Interviewer: The target is a Dabb family protein from Oscillospiraceae.

Target sequence: MIHYLLLKFKPGFFSDEVFSMAVEVFTGIGKALAGIEDVQVSRNCIPRDTNADLLVRMTLEGHEALEAYLEHPLHRSFAEEIEPCISRRLTFDCMEMERLERRETS

Starting minibinder sequence: QSKRERIIELAKEAGMSPRQIRYIMSMDDDEEFYRLVRFIVRMLLIRIKRSSSSSSSSESEEIERLARRLARLVSQ

Backbone model:
């Protein structure tokens, strides 16, 4: 199962320091919990009003890993700390493979 | 001079951006104001730590002292 987190920050509140903190938090959670792999933290590279600033992606073994991640002290602390600084938060969870005609070169 | 006003003065001296200053000054709720300032202080300290590990200057040391004073003021 793949978990996505997208964050958009208020003007002037996304910085290299925020990015570094996110990298430390999410990689730290991935190291602390079994069932989390392929943690990725990325910046938005296309400046558009519809784009977020930060993407977090990880592979979770199942719902238990998702629940442990959400309840982890580092996750809760990070979410509480950034709440006043973000303008939008979206999450998305999907299976690792879904069949699409275009993706299967059909 | 109120505690909030002292915090804003220190934040300006520590290099908080004008956009950030304007935004925190618009906060009606004191709790939310302190949460935003604590966030910014943490980011300033991270920046200073990264800079001092590569080089040291009197400007960086002064900004670090201001950021630490701000952190104490916000925590009390």
């Amino acid at each position: 199962m793949i978990h996505y987190l997208l964050l958009k920050f208020k003007p002037g509140f996304f910085s290299d320091e925020v990015f570094s903190m996110a990298v430390e938090v999410f990689t730290g959670i991935g190291k602390a919990l079994a069932g989390i792999e392929d943690v990725q933290v990325s910046r938005n590279c296309i400046p558009r009003d519809t784009n977020a600033d930060l993407l977090v992606r990880m592979t979770l073994e199942g719902h238990e890993a998702l629940e442990a991640y959400l309840e982890h002290p580092l996750h809760r602390s990070f979410a509480e700390e950034i709440e006043p600084c973000i303008s939008r938060r979206l999450t998305f969870d999907c299976m690792e493979m879904e069949r699409l005609e275009r993706r299967e070169t059909s | 001079q109120s505690k909030r006003e002292r915090i804003i003065e220190l934040a300006k001296e520590a290099g908080m951006s004008p956009r950030q200053i304007r935004y925190i000054m618009s906060m009606d709720d004191d709790e939310e104001f302190y949460r935003l300032v604590r966030f910014i202080v943490r980011m300033l300290l991270i920046r200073i730590k990264r800079s001092s590990s590569s080089s040291s200057s009197s400007e960086s040391e002064e900004i670090e002292r201001l950021a630490r004073r701000l952190a104490r003021l916000v925590s009390q």

Designer: Every structure and effect on binding here is a computed estimate, presumably reasonable but never measured.

Interviewer: What does S17D do in the binder?

Designer: It is expected to enhance affinity, and becomes the current lead. The starting design cannot be placed reliably on the target, whereas this candidate can, with its loop aspartate just grazing target G12. So faint a contact hardly explains the gain.

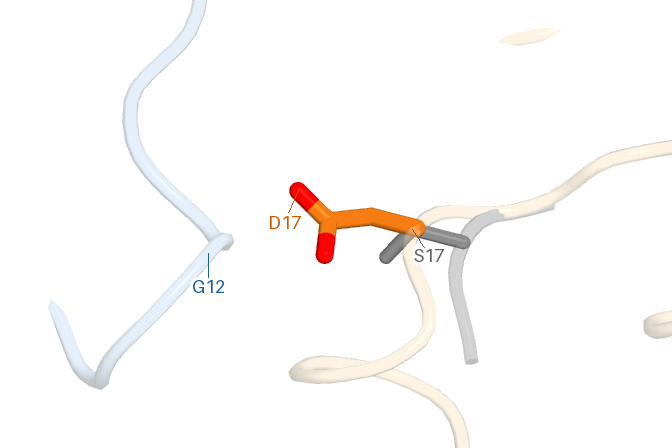
S17D beside target G12, with the old side chain gray, the new one orange and target residues blue. In every panel, a dashed line is a polar contact in that particular model; some don't hold up in repeat predictions, and the text doesn't count them.

Interviewer: And R68E, in helix 4?

Designer: Predicted binding is about the same, so R68 stays. Neither side chain keeps in touch with the target. Elsewhere, binder F39 loses contact with target E81, at no evident cost.

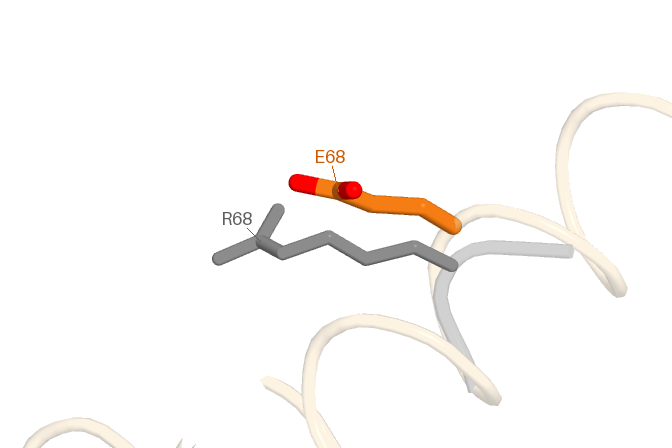
R68E, with no target residue near enough to draw.

Interviewer: What about R19E/R38K?

Designer: The pair is predicted to bind worse and is dropped. In helix 2, R19 rests against target P11 and G12, which glutamate only brushes. Position 38, in helix 3, has no lasting contact either way. The shorter side chain at 19 may cover that target loop less well, but neither replacement is tested alone.

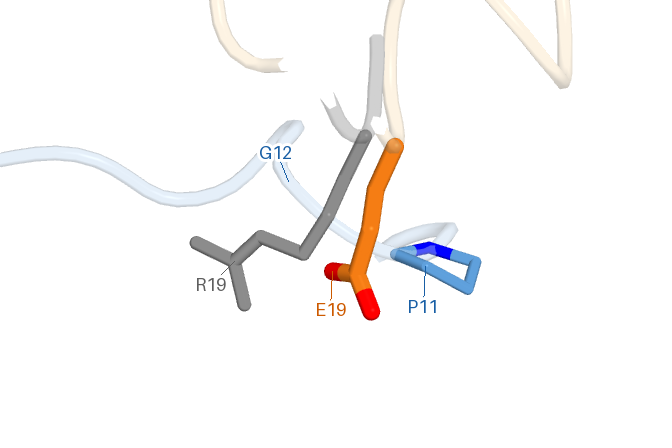
R19E with target P11 and G12.

Interviewer: How does D17K fare?

Designer: It is expected to reduce affinity, so D17 remains. Aspartate lightly touches target G12, while with lysine the binder's placement becomes uncertain, as it is with serine. This loop position may prefer a negative charge, although no charged partner explains why.

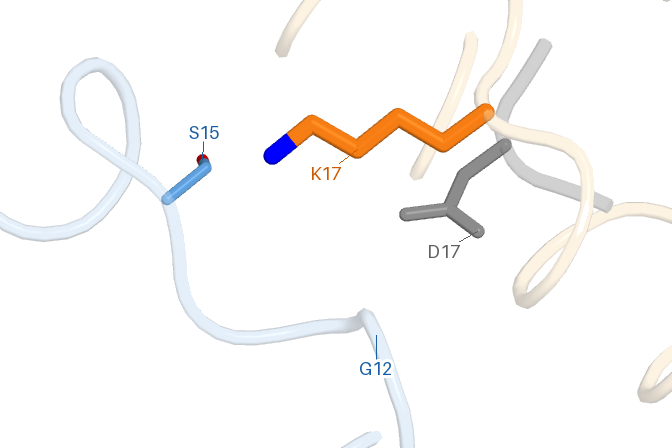
D17K with target G12 and S15.

Interviewer: What happens with R35S/I46A/R47F in helix 3?

Designer: This candidate is predicted to bind worse and is set aside. In the current lead, R35 forms a salt bridge with target E83, hydrogen-bonds to the backbone of target E80 and lies against target P84. Binder I46 and R47 both meet target E17, the arginine through a salt bridge. After the replacements, no dependable binding arrangement emerges. Removing two positive charges from an acidic site is a plausible cause, though the three effects cannot be separated.

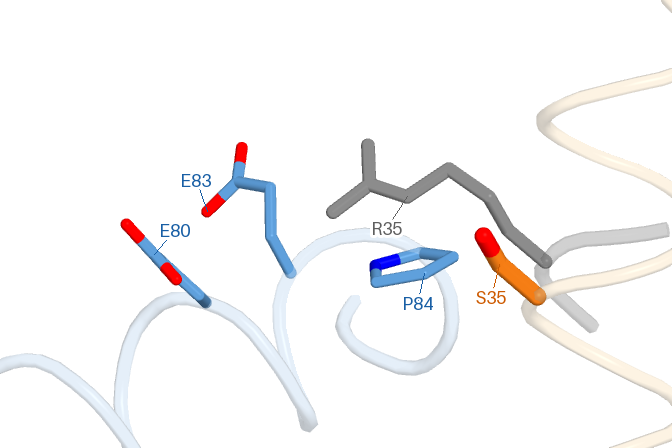
R35S with target E80, E83 and P84.

Interviewer: And Q20A, in helix 2?

Designer: Better binding is predicted, making this the current lead. Glutamine sits against target G12 and F13 and hydrogen-bonds to the G12 backbone. Alanine gives up that bond but still touches both residues. Binder D17 settles against target G12 and binder I46 reaches target M21, while binder I40 leaves target F13. A small side chain may let the helix seat more comfortably, outweighing a hydrogen bond.

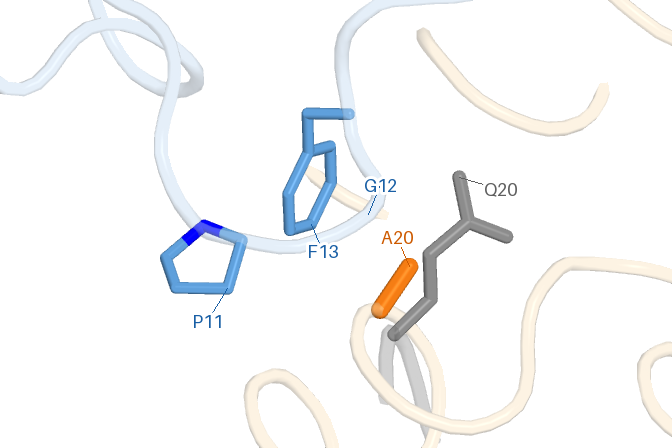
Q20A with target P11, G12 and F13.

Interviewer: What comes of M43V, in helix 3?

Designer: It is expected to enhance affinity and is carried forward. Methionine spans target E17, V18 and M21, whereas valine meets only E17, and binder R50 gains a hydrogen bond to the backbone of target D16. Perhaps the compact side chain gives a better overall fit despite touching less.

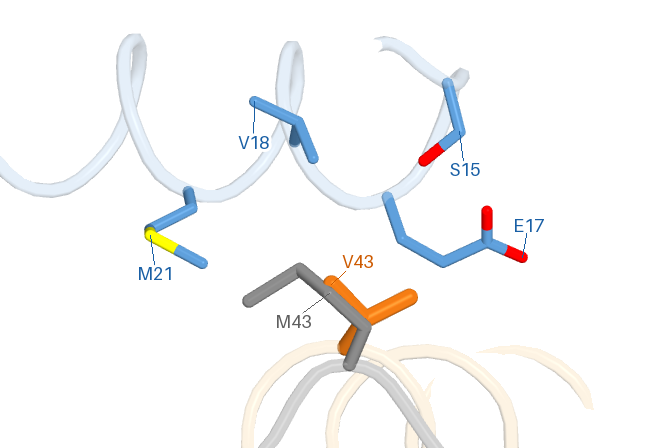
M43V with target S15, E17, V18 and M21.

Interviewer: How about A20L?

Designer: Predicted binding is far worse, so alanine stays. Leucine touches the same target residues, G12 and F13, but binder I24 loses target F13 and binder R50 loses its bond to target D16. Glycine lets a partner come very close to the backbone, and the extra bulk probably hinders that approach.

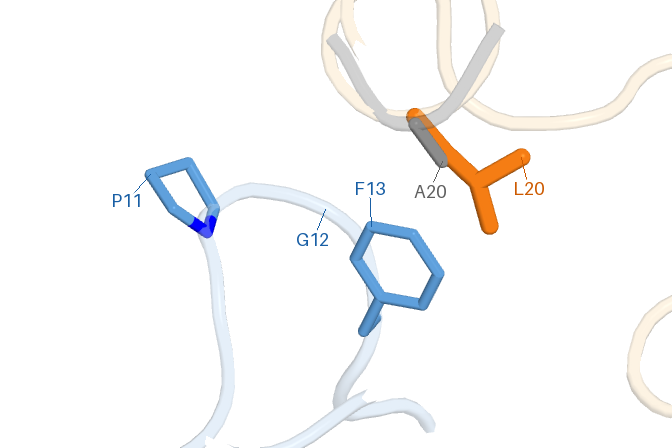
A20L with target P11, G12 and F13.

Interviewer: What does L36I/R42H/I46V do to helix 3?

Designer: Together they are expected to enhance affinity, and all three enter the current lead. Isoleucine at 36 retains target F13 and P84 and adds C85. Histidine at 42 still lies against target M21 and E81, trading the salt bridge with E81 for a hydrogen bond. Valine at 46 keeps target E17 and M21.

Nearby, binder F39 gains target M21 and E81, and binder E32 gains target P84, while the contact of binder I24 with target F13 and the bond from binder R50 to target D16 disappear. The helix may nest better in the nonpolar patch, but no single replacement can take the credit.

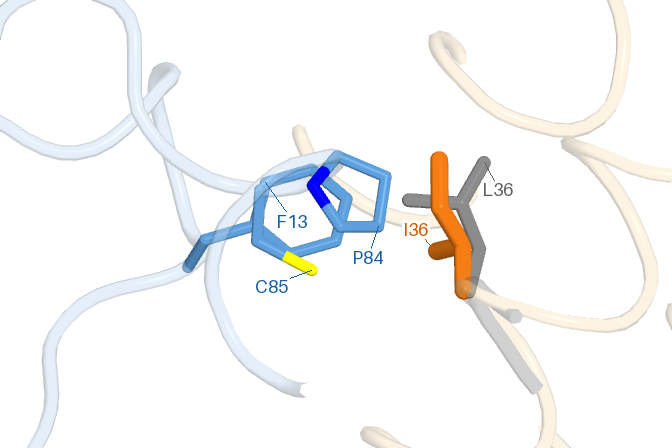
L36I with target F13, P84 and C85.

Interviewer: And A20M/V43T/R50K?

Designer: A large drop in affinity is expected, and none is kept. Methionine at 20 holds target F13 but loses G12. Threonine at 43 merely skims target E17, V18 and M21, where valine sits against E17. Lysine at 50 swaps arginine's faint contacts with target D16, E17 and S20 for a hydrogen bond to S20. Binder I36 also loses target C85. Bulk at 20 is a suspect, given A20L, though the others may contribute.

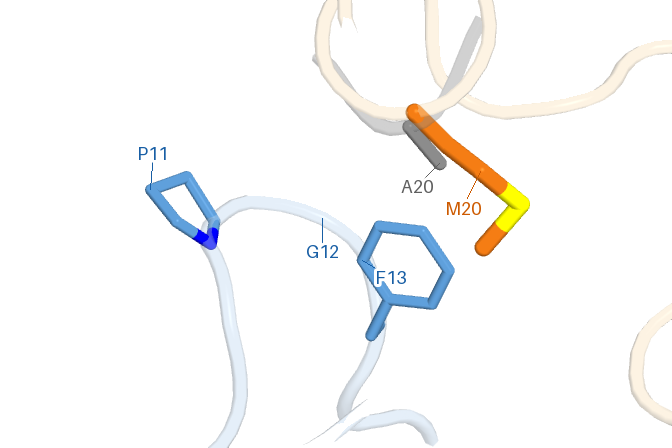
A20M with target P11, G12 and F13.

Interviewer: What about E31R/L45F, both in helix 3?

Designer: This candidate is predicted to bind better and takes over as the current lead. Neither position steadily touches the target before or after, and binder E32 loses target P84, so the contacts leave the gain unexplained. A more positive binder might suit this acidic site, but that is conjecture.

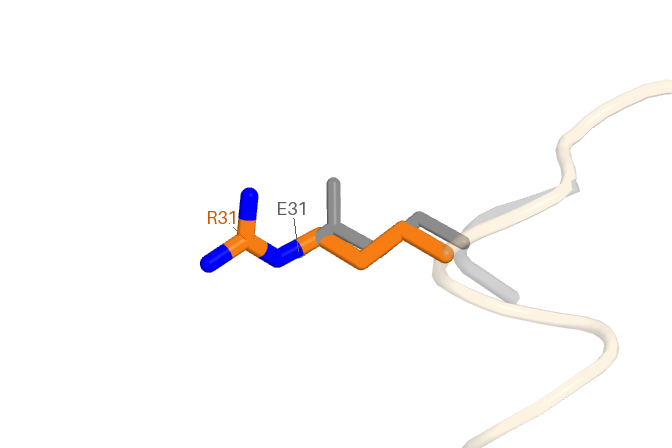
E31R, with no target residue within drawing range.

Interviewer: How does R22A turn out?

Designer: Expected affinity is essentially unchanged, and R22 is retained. This helix 2 position has no persistent target contact as either arginine or alanine.

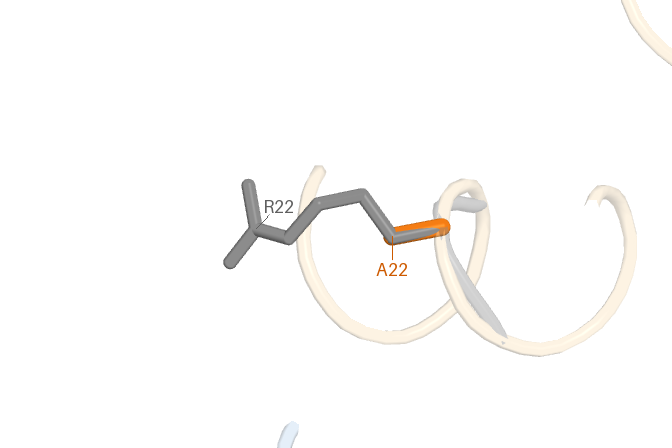
R22A, with no target residue close enough to show.

Interviewer: And I36V/V43F?

Designer: These are expected to reduce affinity, so the current lead stands. Position 36 still touches target F13, P84 and C85, and position 43 still touches target E17, so the partners offer no explanation. Valine may fill the first space less fully, or phenylalanine may crowd the second.

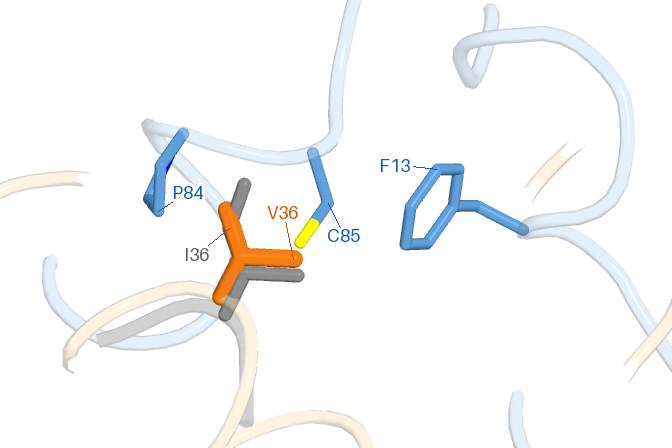
I36V with target F13, P84 and C85.

Interviewer: What follows from L10H/Y23E/R50K?

Designer: Worse binding is predicted, and the set is discarded. Binder position 10, in helix 1, has no steady target partner either way. In helix 2, Y23 lies against target K10 and F13 and hydrogen-bonds to K10. Glutamate keeps both neighbors and forms a salt bridge with K10 instead. At 50, arginine's contact with target D16 gives way to lysine's hydrogen bonds with the D16 backbone and target S20. The new polar links apparently fail to repay what is lost, possibly the aromatic ring.

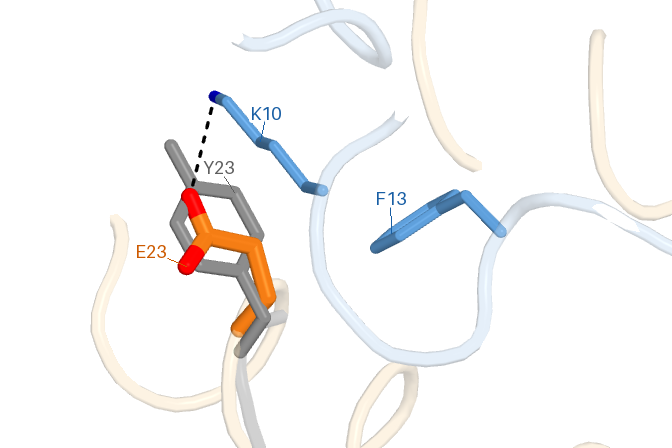
Y23E with target K10 and F13.

Interviewer: What about Y23E/R50G?

Designer: It too is predicted to bind worse and is not adopted. Glutamate again replaces tyrosine's hydrogen bond to target K10 with a salt bridge, while glycine loses target D16 and may loosen helix 3. Both Y23E candidates suggest that tyrosine suits target F13 better, but both also remove binder R50, so the cause stays open.

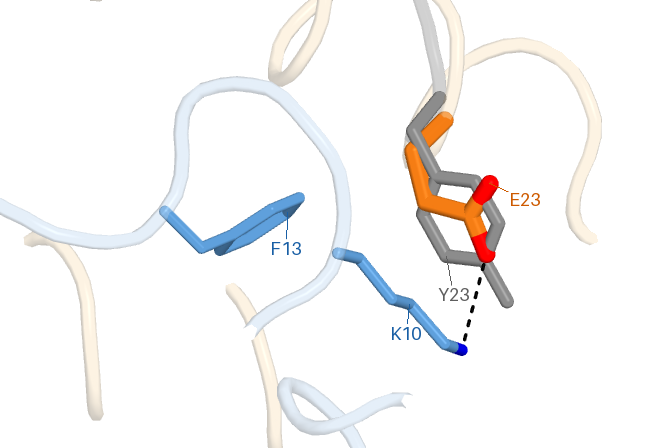
Y23E alongside target K10 and F13.

Interviewer: What does F39N do?

Designer: It is expected to reduce affinity sharply, so F39 stays. From helix 3, the ring nestles among target F13, V18, M21, E81, I82 and C85. With asparagine, the binder has no reliable placement. A small polar amide probably cannot fill this largely hydrophobic hollow and is costly to bury there.

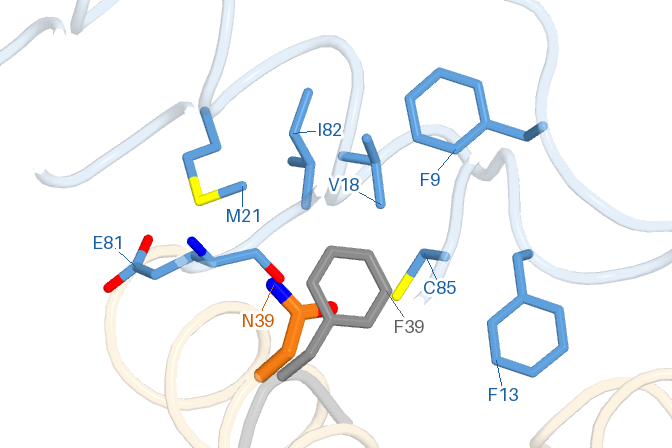
F39N with target F9, F13, V18, M21, E81, I82 and C85.

Interviewer: And V46I?

Designer: Predicted affinity holds about level, and valine remains. Both side chains touch target E17 and M21. Binder R50 gains a hydrogen bond to target S20, while binder F39 loses target M21. This reversal suggests that I46V is not the main source of the earlier triple replacement's gain.

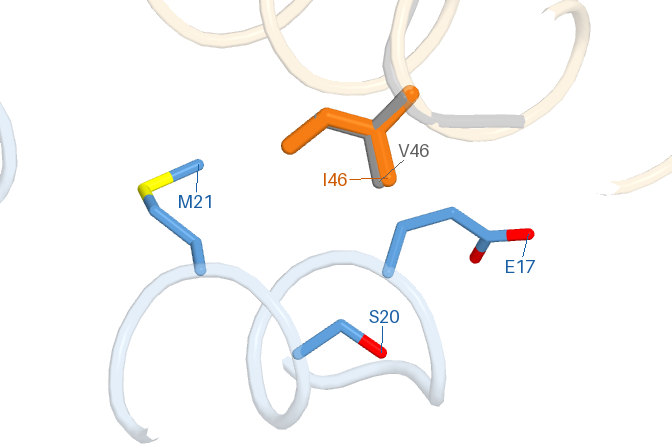
V46I with target E17, S20 and M21.

Interviewer: How about E61K, in helix 4?

Designer: No appreciable change in binding is predicted, so E61 is kept. Neither residue has a stable target contact. Added positive charge evidently does not help just anywhere.

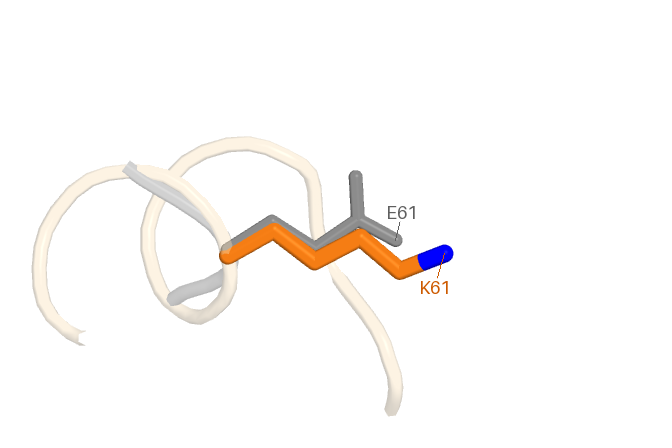
E61K, with no target residue near enough to appear.

Interviewer: What happens with F39M?

Designer: It is predicted to bind about equally well, leaving the current lead in place. Methionine loses target F13 but keeps V18, M21, E81, I82 and C85, and binder R50 gains a hydrogen bond to target S20. Set beside F39N, this suggests that nonpolar bulk matters more here than aromaticity.

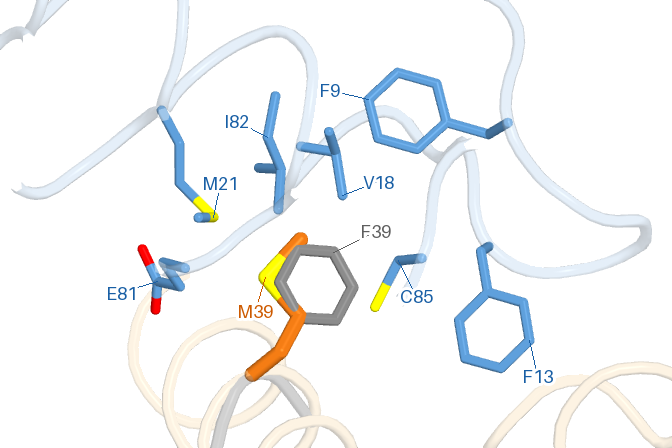
F39M with target F9, F13, V18, M21, E81, I82 and C85.

Interviewer: Which candidate is best overall?

Designer: The one carrying S17D/Q20A/E31R/L36I/R42H/M43V/L45F/I46V. It is predicted to bind far better than the start, with a confidently modelled interface.

Its sequence: QSKRERIIELAKEAGMDPRAIRYIMSMDDDREFYRIVRFIVHVLFVRIKRSSSSSSSSESEEIERLARRLARLVSQ

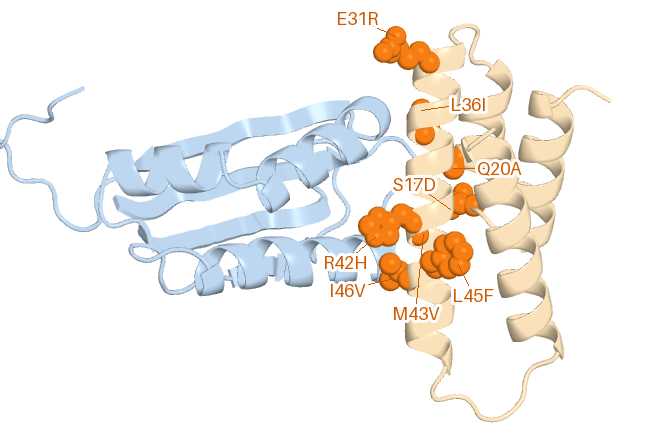
The whole final complex, with the target pale blue, the binder pale orange and side chains that differ from the start as orange spheres.

Interviewer: What does this target want from a binder?

Designer: The predictions favor a nonpolar center on helix 3. Binder position 39 needs a large hydrophobic side chain, phenylalanine or methionine, for the hollow around target V18, M21, I82 and C85. The favored design surrounds it with isoleucine at 36, histidine at 42, compact valine at 43, and valine or isoleucine at 46. On either side, binder R35 and R47 pair with target E83 and E17, and binder R50 rests against target D16.

Along the target loop from K10 to F13, they favor aspartate at binder position 17 and small alanine at 20. Keeping binder R19 and Y23 also looks sensible, though that evidence, like that for 35, 36, 42, 47 and 50, comes from combined replacements.

They argue most strongly against bulk at 20 and a small polar residue at 39, and also against lysine at 17 and candidates stripped of the flanking arginines. A snug fit appears to matter more here than an extra hydrogen bond or salt bridge.